User: What is the target?

Reply: It is a bacterial DUF3467 domain-containing protein, possibly just one domain of it. The site lies mostly on beta strands, with nonpolar side chains flanked by polar and charged ones.

User: The binder is a 126-residue nanobody, numbered sequentially.

Target: MHTAYANVCNVLGSREEITLLFGTNQAWQAGSGELAVKLSQRVVLTPYTAKRLAQMLEQGVREYEQRFGDIELS

Starting binder: EVQLVESGGGLVQAGDSLRLSCTASGRTGSIYYMAWFRQAPGKEREFVSVIVLRFDDPDYADSVRGRFSISADSAKNTVYLQMNSLKPEDTAVYYCAVKSGNGFPWIDLDDEYDHWGQGTQVTVSS

Structure prediction before any mutation:
């Protein structure tokens, strides 16, 4: 089993699948001051598995915020 | 606000290639992804291909995968659809569409797209 670091995530949906895209910001490599994203992982989920993942992540983030303070998304 | 202009349609023979272009103008800074749809006479409009601009990440309907290629030139606010190995079944009006903003990206649902071009006719004779 491989381990990958990601600090960028994107999600796409179609009628049959939910696709997760993971990658990293490459701003220092862009040279222009714009964020450059390098996608490294594509995970295709059934809608059922996507729903289960959403529930588990929501619980985990809620507990994180209770212990360590709110996460501000900007 | 956002205007889309398609070009590159025409009449070709089966097995030929054709390249469509779609150029966006206006308030293009919020465009999240651009897509191609097509509609044959008497049929419902169907998804062909999409590119998520920030990630330069393409995707395709199964019926065109391996034959069509979508690409973007962000400097020109233009996307291209390279159509190879064309078949009579590819005959349709091809529409460019864009999604702006931060909504969930349902890539193959035509009612999720904010702005549409007028379309360009592609006809493939046998």
């Amino acid at each position: 089993m491989h381990t990958a670091y990601a600090n960028v995530c994107n999600v796409l949906g179609s009628r049959e699948e939910i696709t997760l895209l993971f990658g990293t910001n490459q701003a220092w490599q862009a040279g222009s001051g714009e964020l450059a994203v390098k996608l490294s992982q594509r995970v295709v989920l059934t809608p059922y598995t996507a729903k289960r993942l959403a529930q588990m992540l929501e619980q985990g983030v809620r507990e994180y915020e209770q212990r360590f303070g709110d996460i501000e998304l900007s | 606000e956002v205007q889309l202009v398609e070009s590159g349609g025409g009449l070709v023979q089966a097995g030929d290639s054709l390249r469509l272009s779609c150029t966006a103008s206006g308030r293009t800074g919020s465009i999240y992804y651009m897509a191609w749809f097509r509609q044959a006479p008497g049929k419902e409009r169907e998804f062909v291909s999409v590119i998520v601009l920030r990630f330069d990440d393409p995707d395709y309907a199964d019926s065109v995968r391996g034959r069509f290629s979508i690409s973007a030139d962000s400097a020109k606010n233009t996307v291209y659809l390279q159509m190879n190995s064309l078949k009579p079944e590819d005959t349709a009006v091809y529409y460019c569409a864009v999604k702006s903003g931060n909504g969930f990206p349902w890539i193959d649902l035509d009612d999720e797209y904010d702005h549409w071009g007028q379309g360009t006719q592609v006809t493939v004779s046998s």

How should I read the results?

Reply: All structures and binding changes here are computed predictions, not observations. Each trial makes substitutions in the incumbent, the best binder so far, and is compared with it.

User: In CDR2, D57 touches target L21 and L39 and forms a salt bridge with R42. In CDR3, D108 contacts target S14 and hydrogen-bonds to R15's backbone. Does D57N+D108W weaken or strengthen the association?

Reply: Neither, by prediction, so the incumbent stays. N57 keeps both leucines without the salt bridge, while W108 lies against target G13, S14 and R15. New hydrogen bonds from binder Y33 and R54 may offset the lost polar contacts.

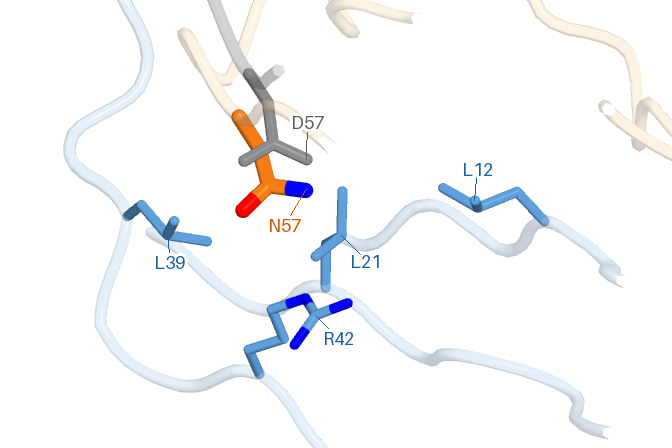
D57N near target L21, L39 and R42, with the old side chain gray, the new one orange and target residues blue. Here and below, any dashes link polar atoms that lie close in one sampled model; the text counts only contacts that most of the models share.

User: F55 rests on target V8, N10, V37 and L39, and F104 on V11, L12, G13 and I18. Does F55M+F104L make a better or worse binder?

Reply: A worse one, as modelled, with no reliable placement on the target. Losing both rings probably loosens the nonpolar packing, though their effects cannot be separated.

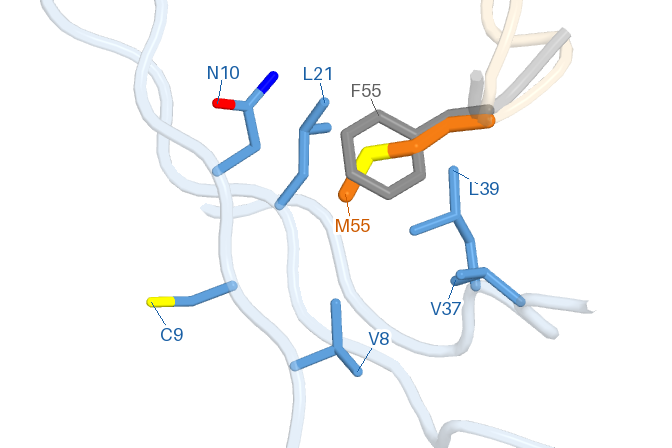
F55M near target V8, N10, V37 and L39.

User: Does binding survive F55W alone, at that same V8 and V37 patch on the target?

Reply: Yes, it is predicted to stay intact, without a gain to carry forward. W55 additionally reaches target C9, L21 and F22, so there seems to be room for a larger ring.

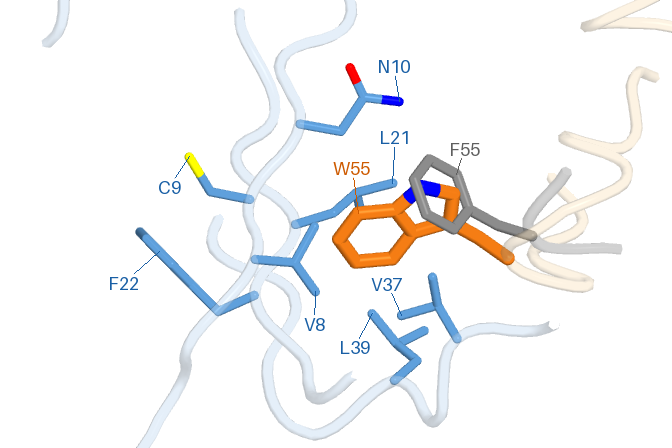
F55W among target V8, C9, L21, F22 and V37.

User: W106 lies on target G13, S14 and I18, near D108's contacts with S14 and R15. Which way does W106M+D108N shift affinity?

Reply: Downward; affinity likely drops, and the complex becomes uncertain. Since D108 was replaced earlier without net loss, I suspect the missing tryptophan surface, but this trial does not isolate it.

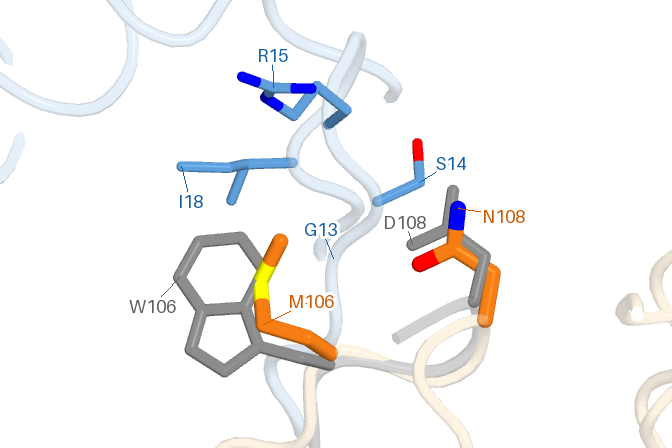
W106M+D108N beside target G13, S14, R15 and I18.

User: Between those two, I107 touches target L12 and pairs its backbone with G13. Is binding gained or reduced with W106S+I107Y+D108Q?

Reply: Reduced, in the prediction, and no dependable binding mode emerges. Serine offers little nonpolar surface and tyrosine may crowd the strand, but any of the three could be responsible.

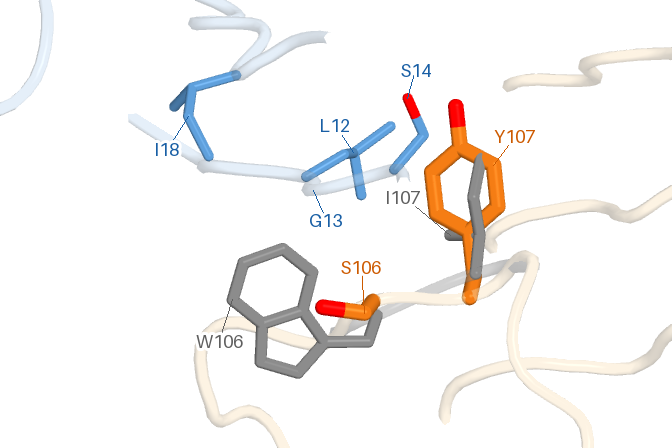
W106S+I107Y laid onto the earlier design's pose, beside target L12, G13, S14 and I18.

User: Does F104W, replacing the ring against target V11, L12, G13 and I18, enhance binding?

Reply: No, it reduces predicted binding and leaves the docking unresolved. This spot may fit phenylalanine too closely to accept a larger ring.

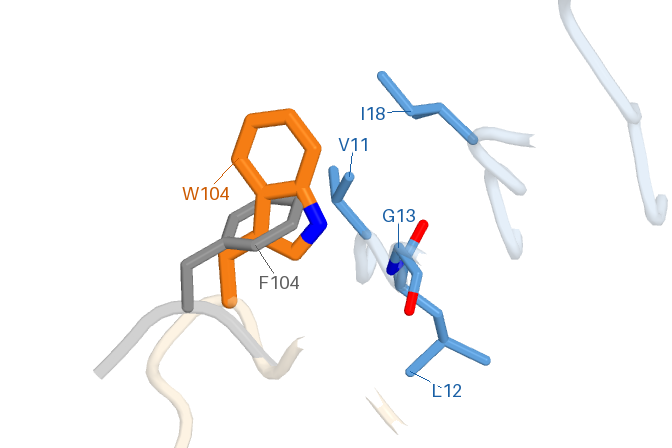
F104W against target V11, L12, G13 and I18.

User: Y32 in CDR1 hydrogen-bonds to target N10, R54 grazes N25, L35 and V37, and F104 covers the I18 patch. Does Y32L+R54D+F104Y weaken or strengthen the association?

Reply: It is predicted to weaken it, with no trustworthy arrangement of the chains. A lost hydrogen bond, a reversed charge or a hydroxyl on a nonpolar patch could each contribute.

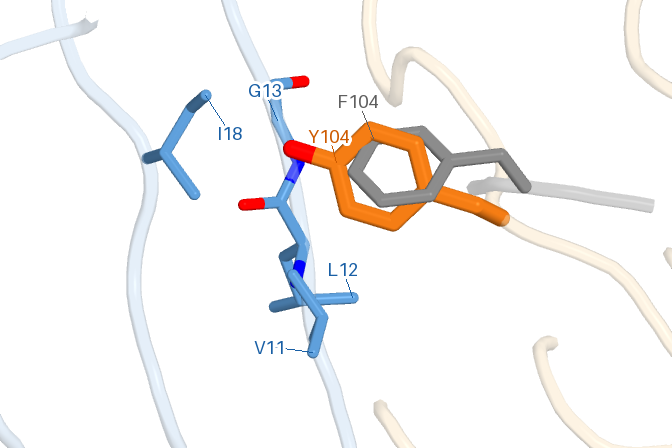
F104Y against target V11, L12, G13 and I18.

User: Does I107M, at the contact with target L12 and G13, make a better or worse binder?

Reply: Worse, by computation, and its position on the target is unclear. Beta-branched isoleucine favors an extended backbone, so flexible methionine may support the pairing with G13 less well.

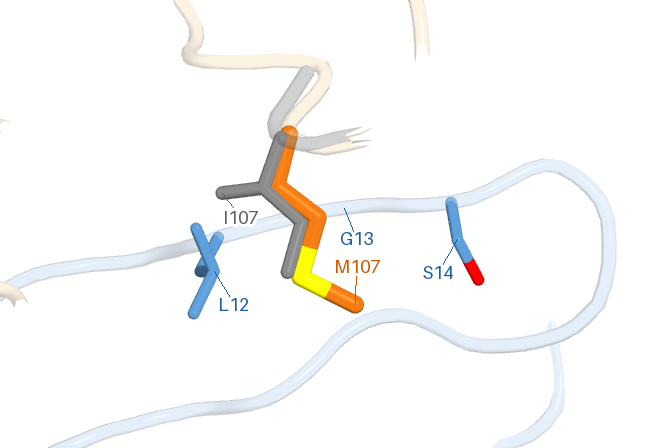
I107M beside target L12, G13 and S14.

User: F104 and I107 both touch target L12 and G13. Does binding survive F104L+I107L intact?

Reply: No, modelled binding weakens, without a convincing complex. Both positions remain hydrophobic, which suggests that shape also matters at one or both.

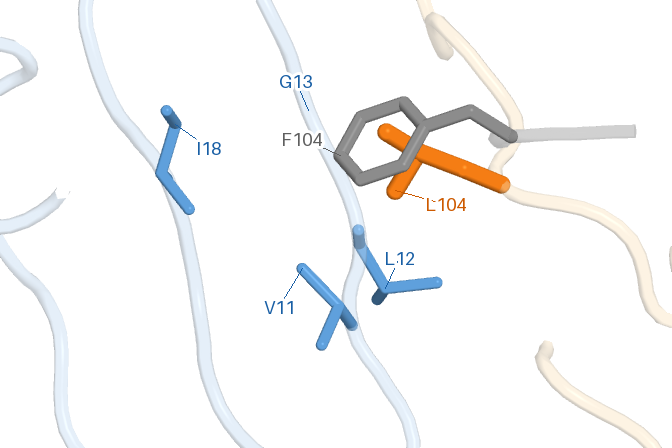
F104L against target V11, L12, G13 and I18.

User: D57 has its contacts with target L21, L39 and R42. Which way does D57Y shift affinity?

Reply: Neither way; affinity is likely unchanged, and the incumbent stays. Y57 keeps both leucines, adds target L12, and lies against R42 while hydrogen-bonding to it. That plausibly compensates for the salt bridge.

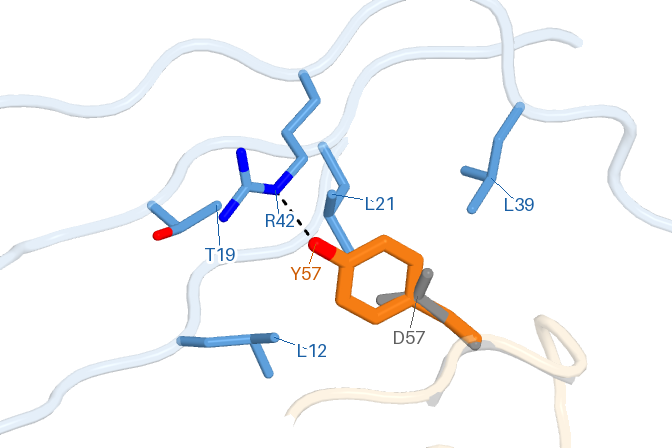
D57Y near target L12, L21, L39 and R42.

User: Is binding gained or reduced with F55Y, where the ring meets target V8, N10, V37 and L39?

Reply: Neither, in the model, so F55 remains. Y55 loses V8 but holds the others, suggesting that this patch accepts various aromatic rings.

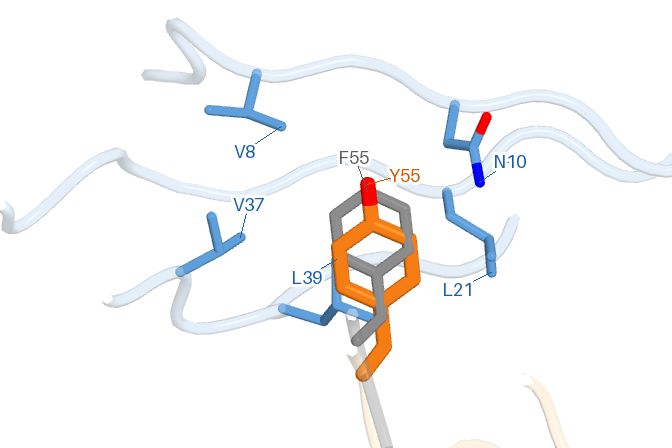
F55Y near target V8, N10, V37 and L39.

User: P105 touches target V11 and L12 and makes a backbone hydrogen bond with G13. Does P105I enhance binding?

Reply: Yes, it enhances predicted binding and becomes the incumbent. I105 keeps the G13 bond but loses the packing, and binder V52 leaves target L12. Binder Y33 and R54 gain hydrogen bonds to target N10 and N25, but those also appeared with D57N+D108W, without benefit. The contacts therefore leave the gain unexplained; isoleucine may suit strand pairing better than proline.

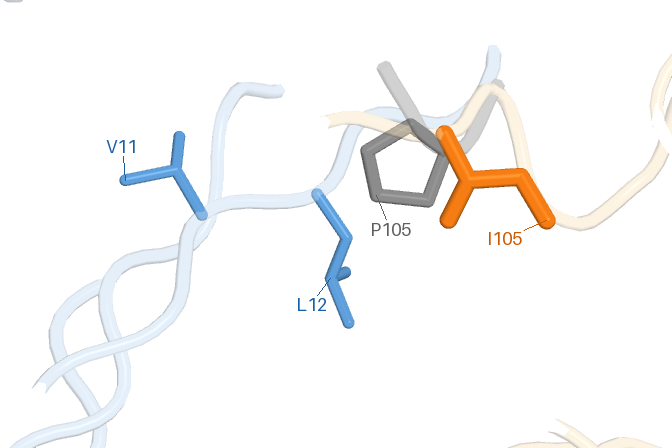
P105I beside target V11 and L12.

User: In this incumbent, F55 touches target V8, C9, N10, L21, F22, V37 and L39, while D108 only rests on S14. Does F55W+D108E weaken or strengthen the association?

Reply: It strengthens the modelled association, and both substitutions carry forward. W55 adds target G23, and E108 hydrogen-bonds to S14 and R15's backbone, although binder D59 loses a salt bridge with target R42. Glutamate's longer reach may help. F55W alone was neutral, but in a different background, so the credit remains undivided.

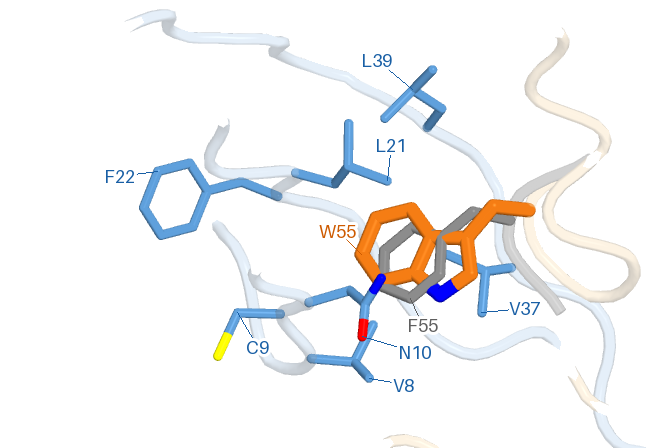
F55W among target V8, C9, N10, L21, F22, V37 and L39.

User: Y32 now touches target N10, and Y33 hydrogen-bonds to it. R54 rests on target V37 and bonds to the backbones of L35 and V37. Does Y32W+Y33W+R54D make a better or worse binder?

Reply: A worse one, by prediction. W32 makes no lasting contact, W33 meets target N10 and L12 without the hydrogen bond, and D54 only brushes L35, A36 and V37. Losing hydrogen bonds in both places is the likely cost.

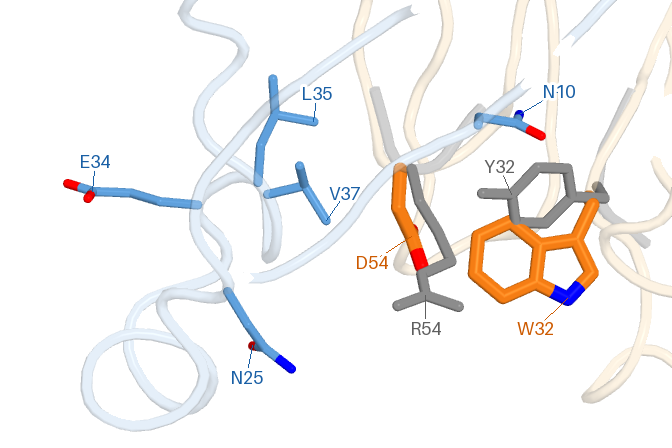
R54D+Y32W near target N10, N25, L35 and V37.

User: D57 touches target L21 and pairs with R42, while I107 contacts L12, G13 and S14. Does binding survive D57G+I107V intact?

Reply: No, predicted binding falls sharply. G57 no longer holds the target, and V107 keeps L12 and the G13 bond but loses S14. Binder Y60 also loses its bond to target R15. Unlike asparagine or tyrosine, glycine leaves nothing to cover L21, though the shorter valine may share the blame.

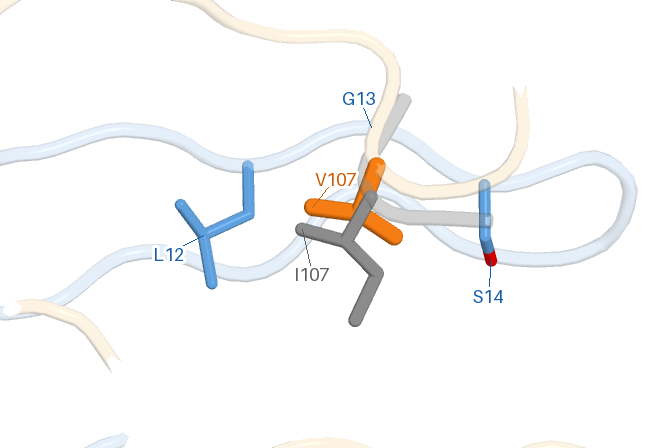
I107V beside target L12, G13 and S14.

User: V52 grazes target N10 and L12, G103 has no stable contact, and F104 covers V11, L12, G13 and I18. Which way does V52Y+G103W+F104R shift affinity?

Reply: Steeply downward, in the prediction, with no credible docked structure. Added bulk may crowd the interface, and arginine brings charge to a nonpolar patch.

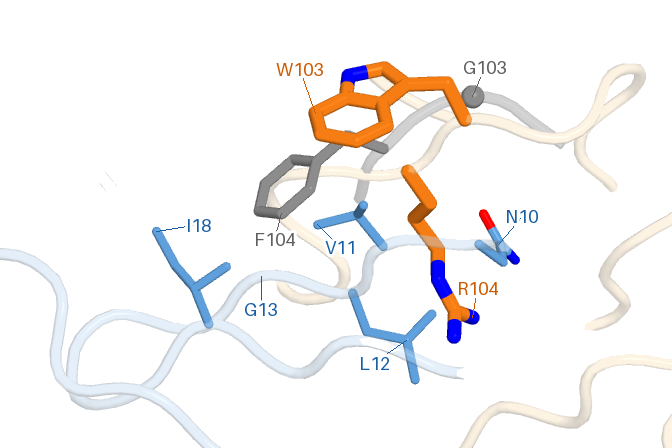
F104R+G103W near target N10, V11, L12, G13 and I18.

User: Binder M34 and E112 make no steady contact, and D57 still meets target L21 and R42. Is binding gained or reduced with M34V+D57Y+E112Q?

Reply: Gained, as computed, making this the incumbent. Y57 packs against L21 and R42 and hydrogen-bonds to R42, while binder Y32 regains its bond to target N10. V34 and Q112 stay off the target but could act indirectly. D57Y alone was neutral earlier, so it cannot claim the whole gain.

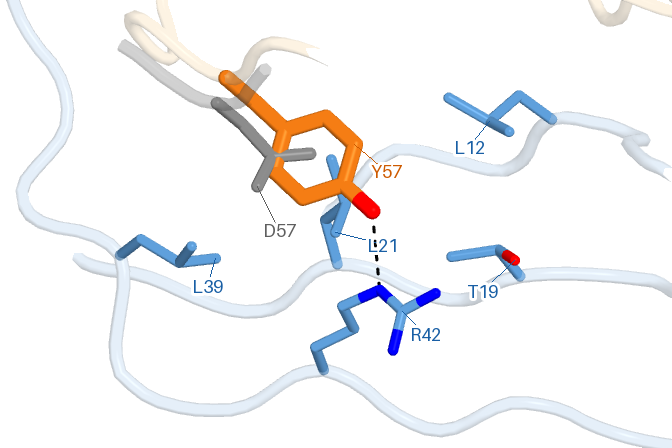
D57Y near target L21 and R42.

User: Does F104K, replacing the ring on target V11, L12, G13 and I18, enhance binding?

Reply: No, it greatly reduces predicted binding. K104 retains only V11, and binder Y60 and D62 lose their links to target R15. A flexible, charged chain apparently cannot replace the ring's flat nonpolar face.

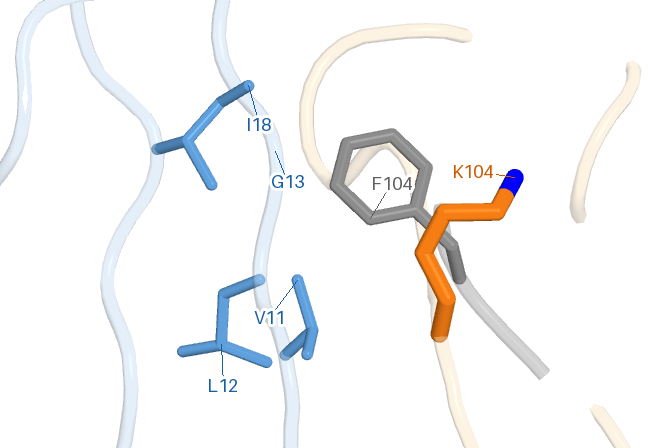
F104K near target V11, L12, G13 and I18.

User: Which design comes out best?

Reply: The one carrying M34V+F55W+D57Y+P105I+D108E+E112Q. It is predicted to bind far better than the start, with moderate confidence in its interface.

Its sequence: EVQLVESGGGLVQAGDSLRLSCTASGRTGSIYYVAWFRQAPGKEREFVSVIVLRWDYPDYADSVRGRFSISADSAKNTVYLQMNSLKPEDTAVYYCAVKSGNGFIWIELDDQYDHWGQGTQVTVSS

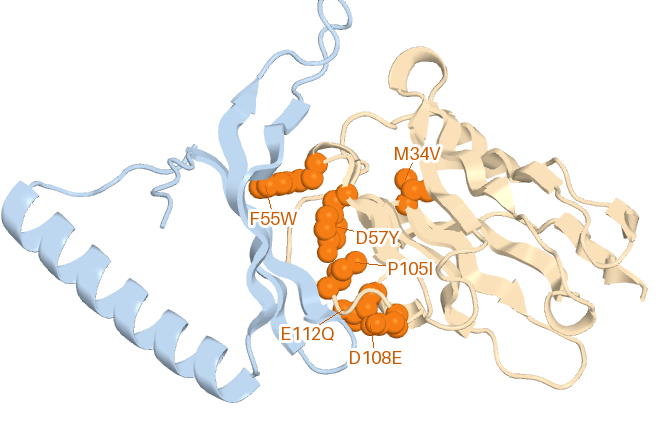
The whole final complex, with the target pale blue, the binder pale orange and side chains that differ from the start as orange spheres.

User: What does this target want from a binder?

Reply: The predictions favor a CDR3 that pairs its backbone with target G13, with isoleucines at binder 105 and 107 and phenylalanine at 104 covering target V11, L12 and I18. They also support keeping W106 and using glutamate at 108 to reach target S14 and R15, though those are tested only in combinations.

In CDR2, they favor an aromatic ring at 55 over the target patch around V8 and V37, and a side chain at 57 that covers target L21, with tyrosine also engaging R42. Binder Y32 and Y33 supply hydrogen bonds to target N10, R54 holds the V37 strand, and D59 and D62 pair with target R15.

The clearest things to avoid are tryptophan or lysine at 104 and methionine at 107, each unfavorable alone. Combinations that shrink 106, put glycine at 57 or put aspartate at 54 also fare poorly in the predictions.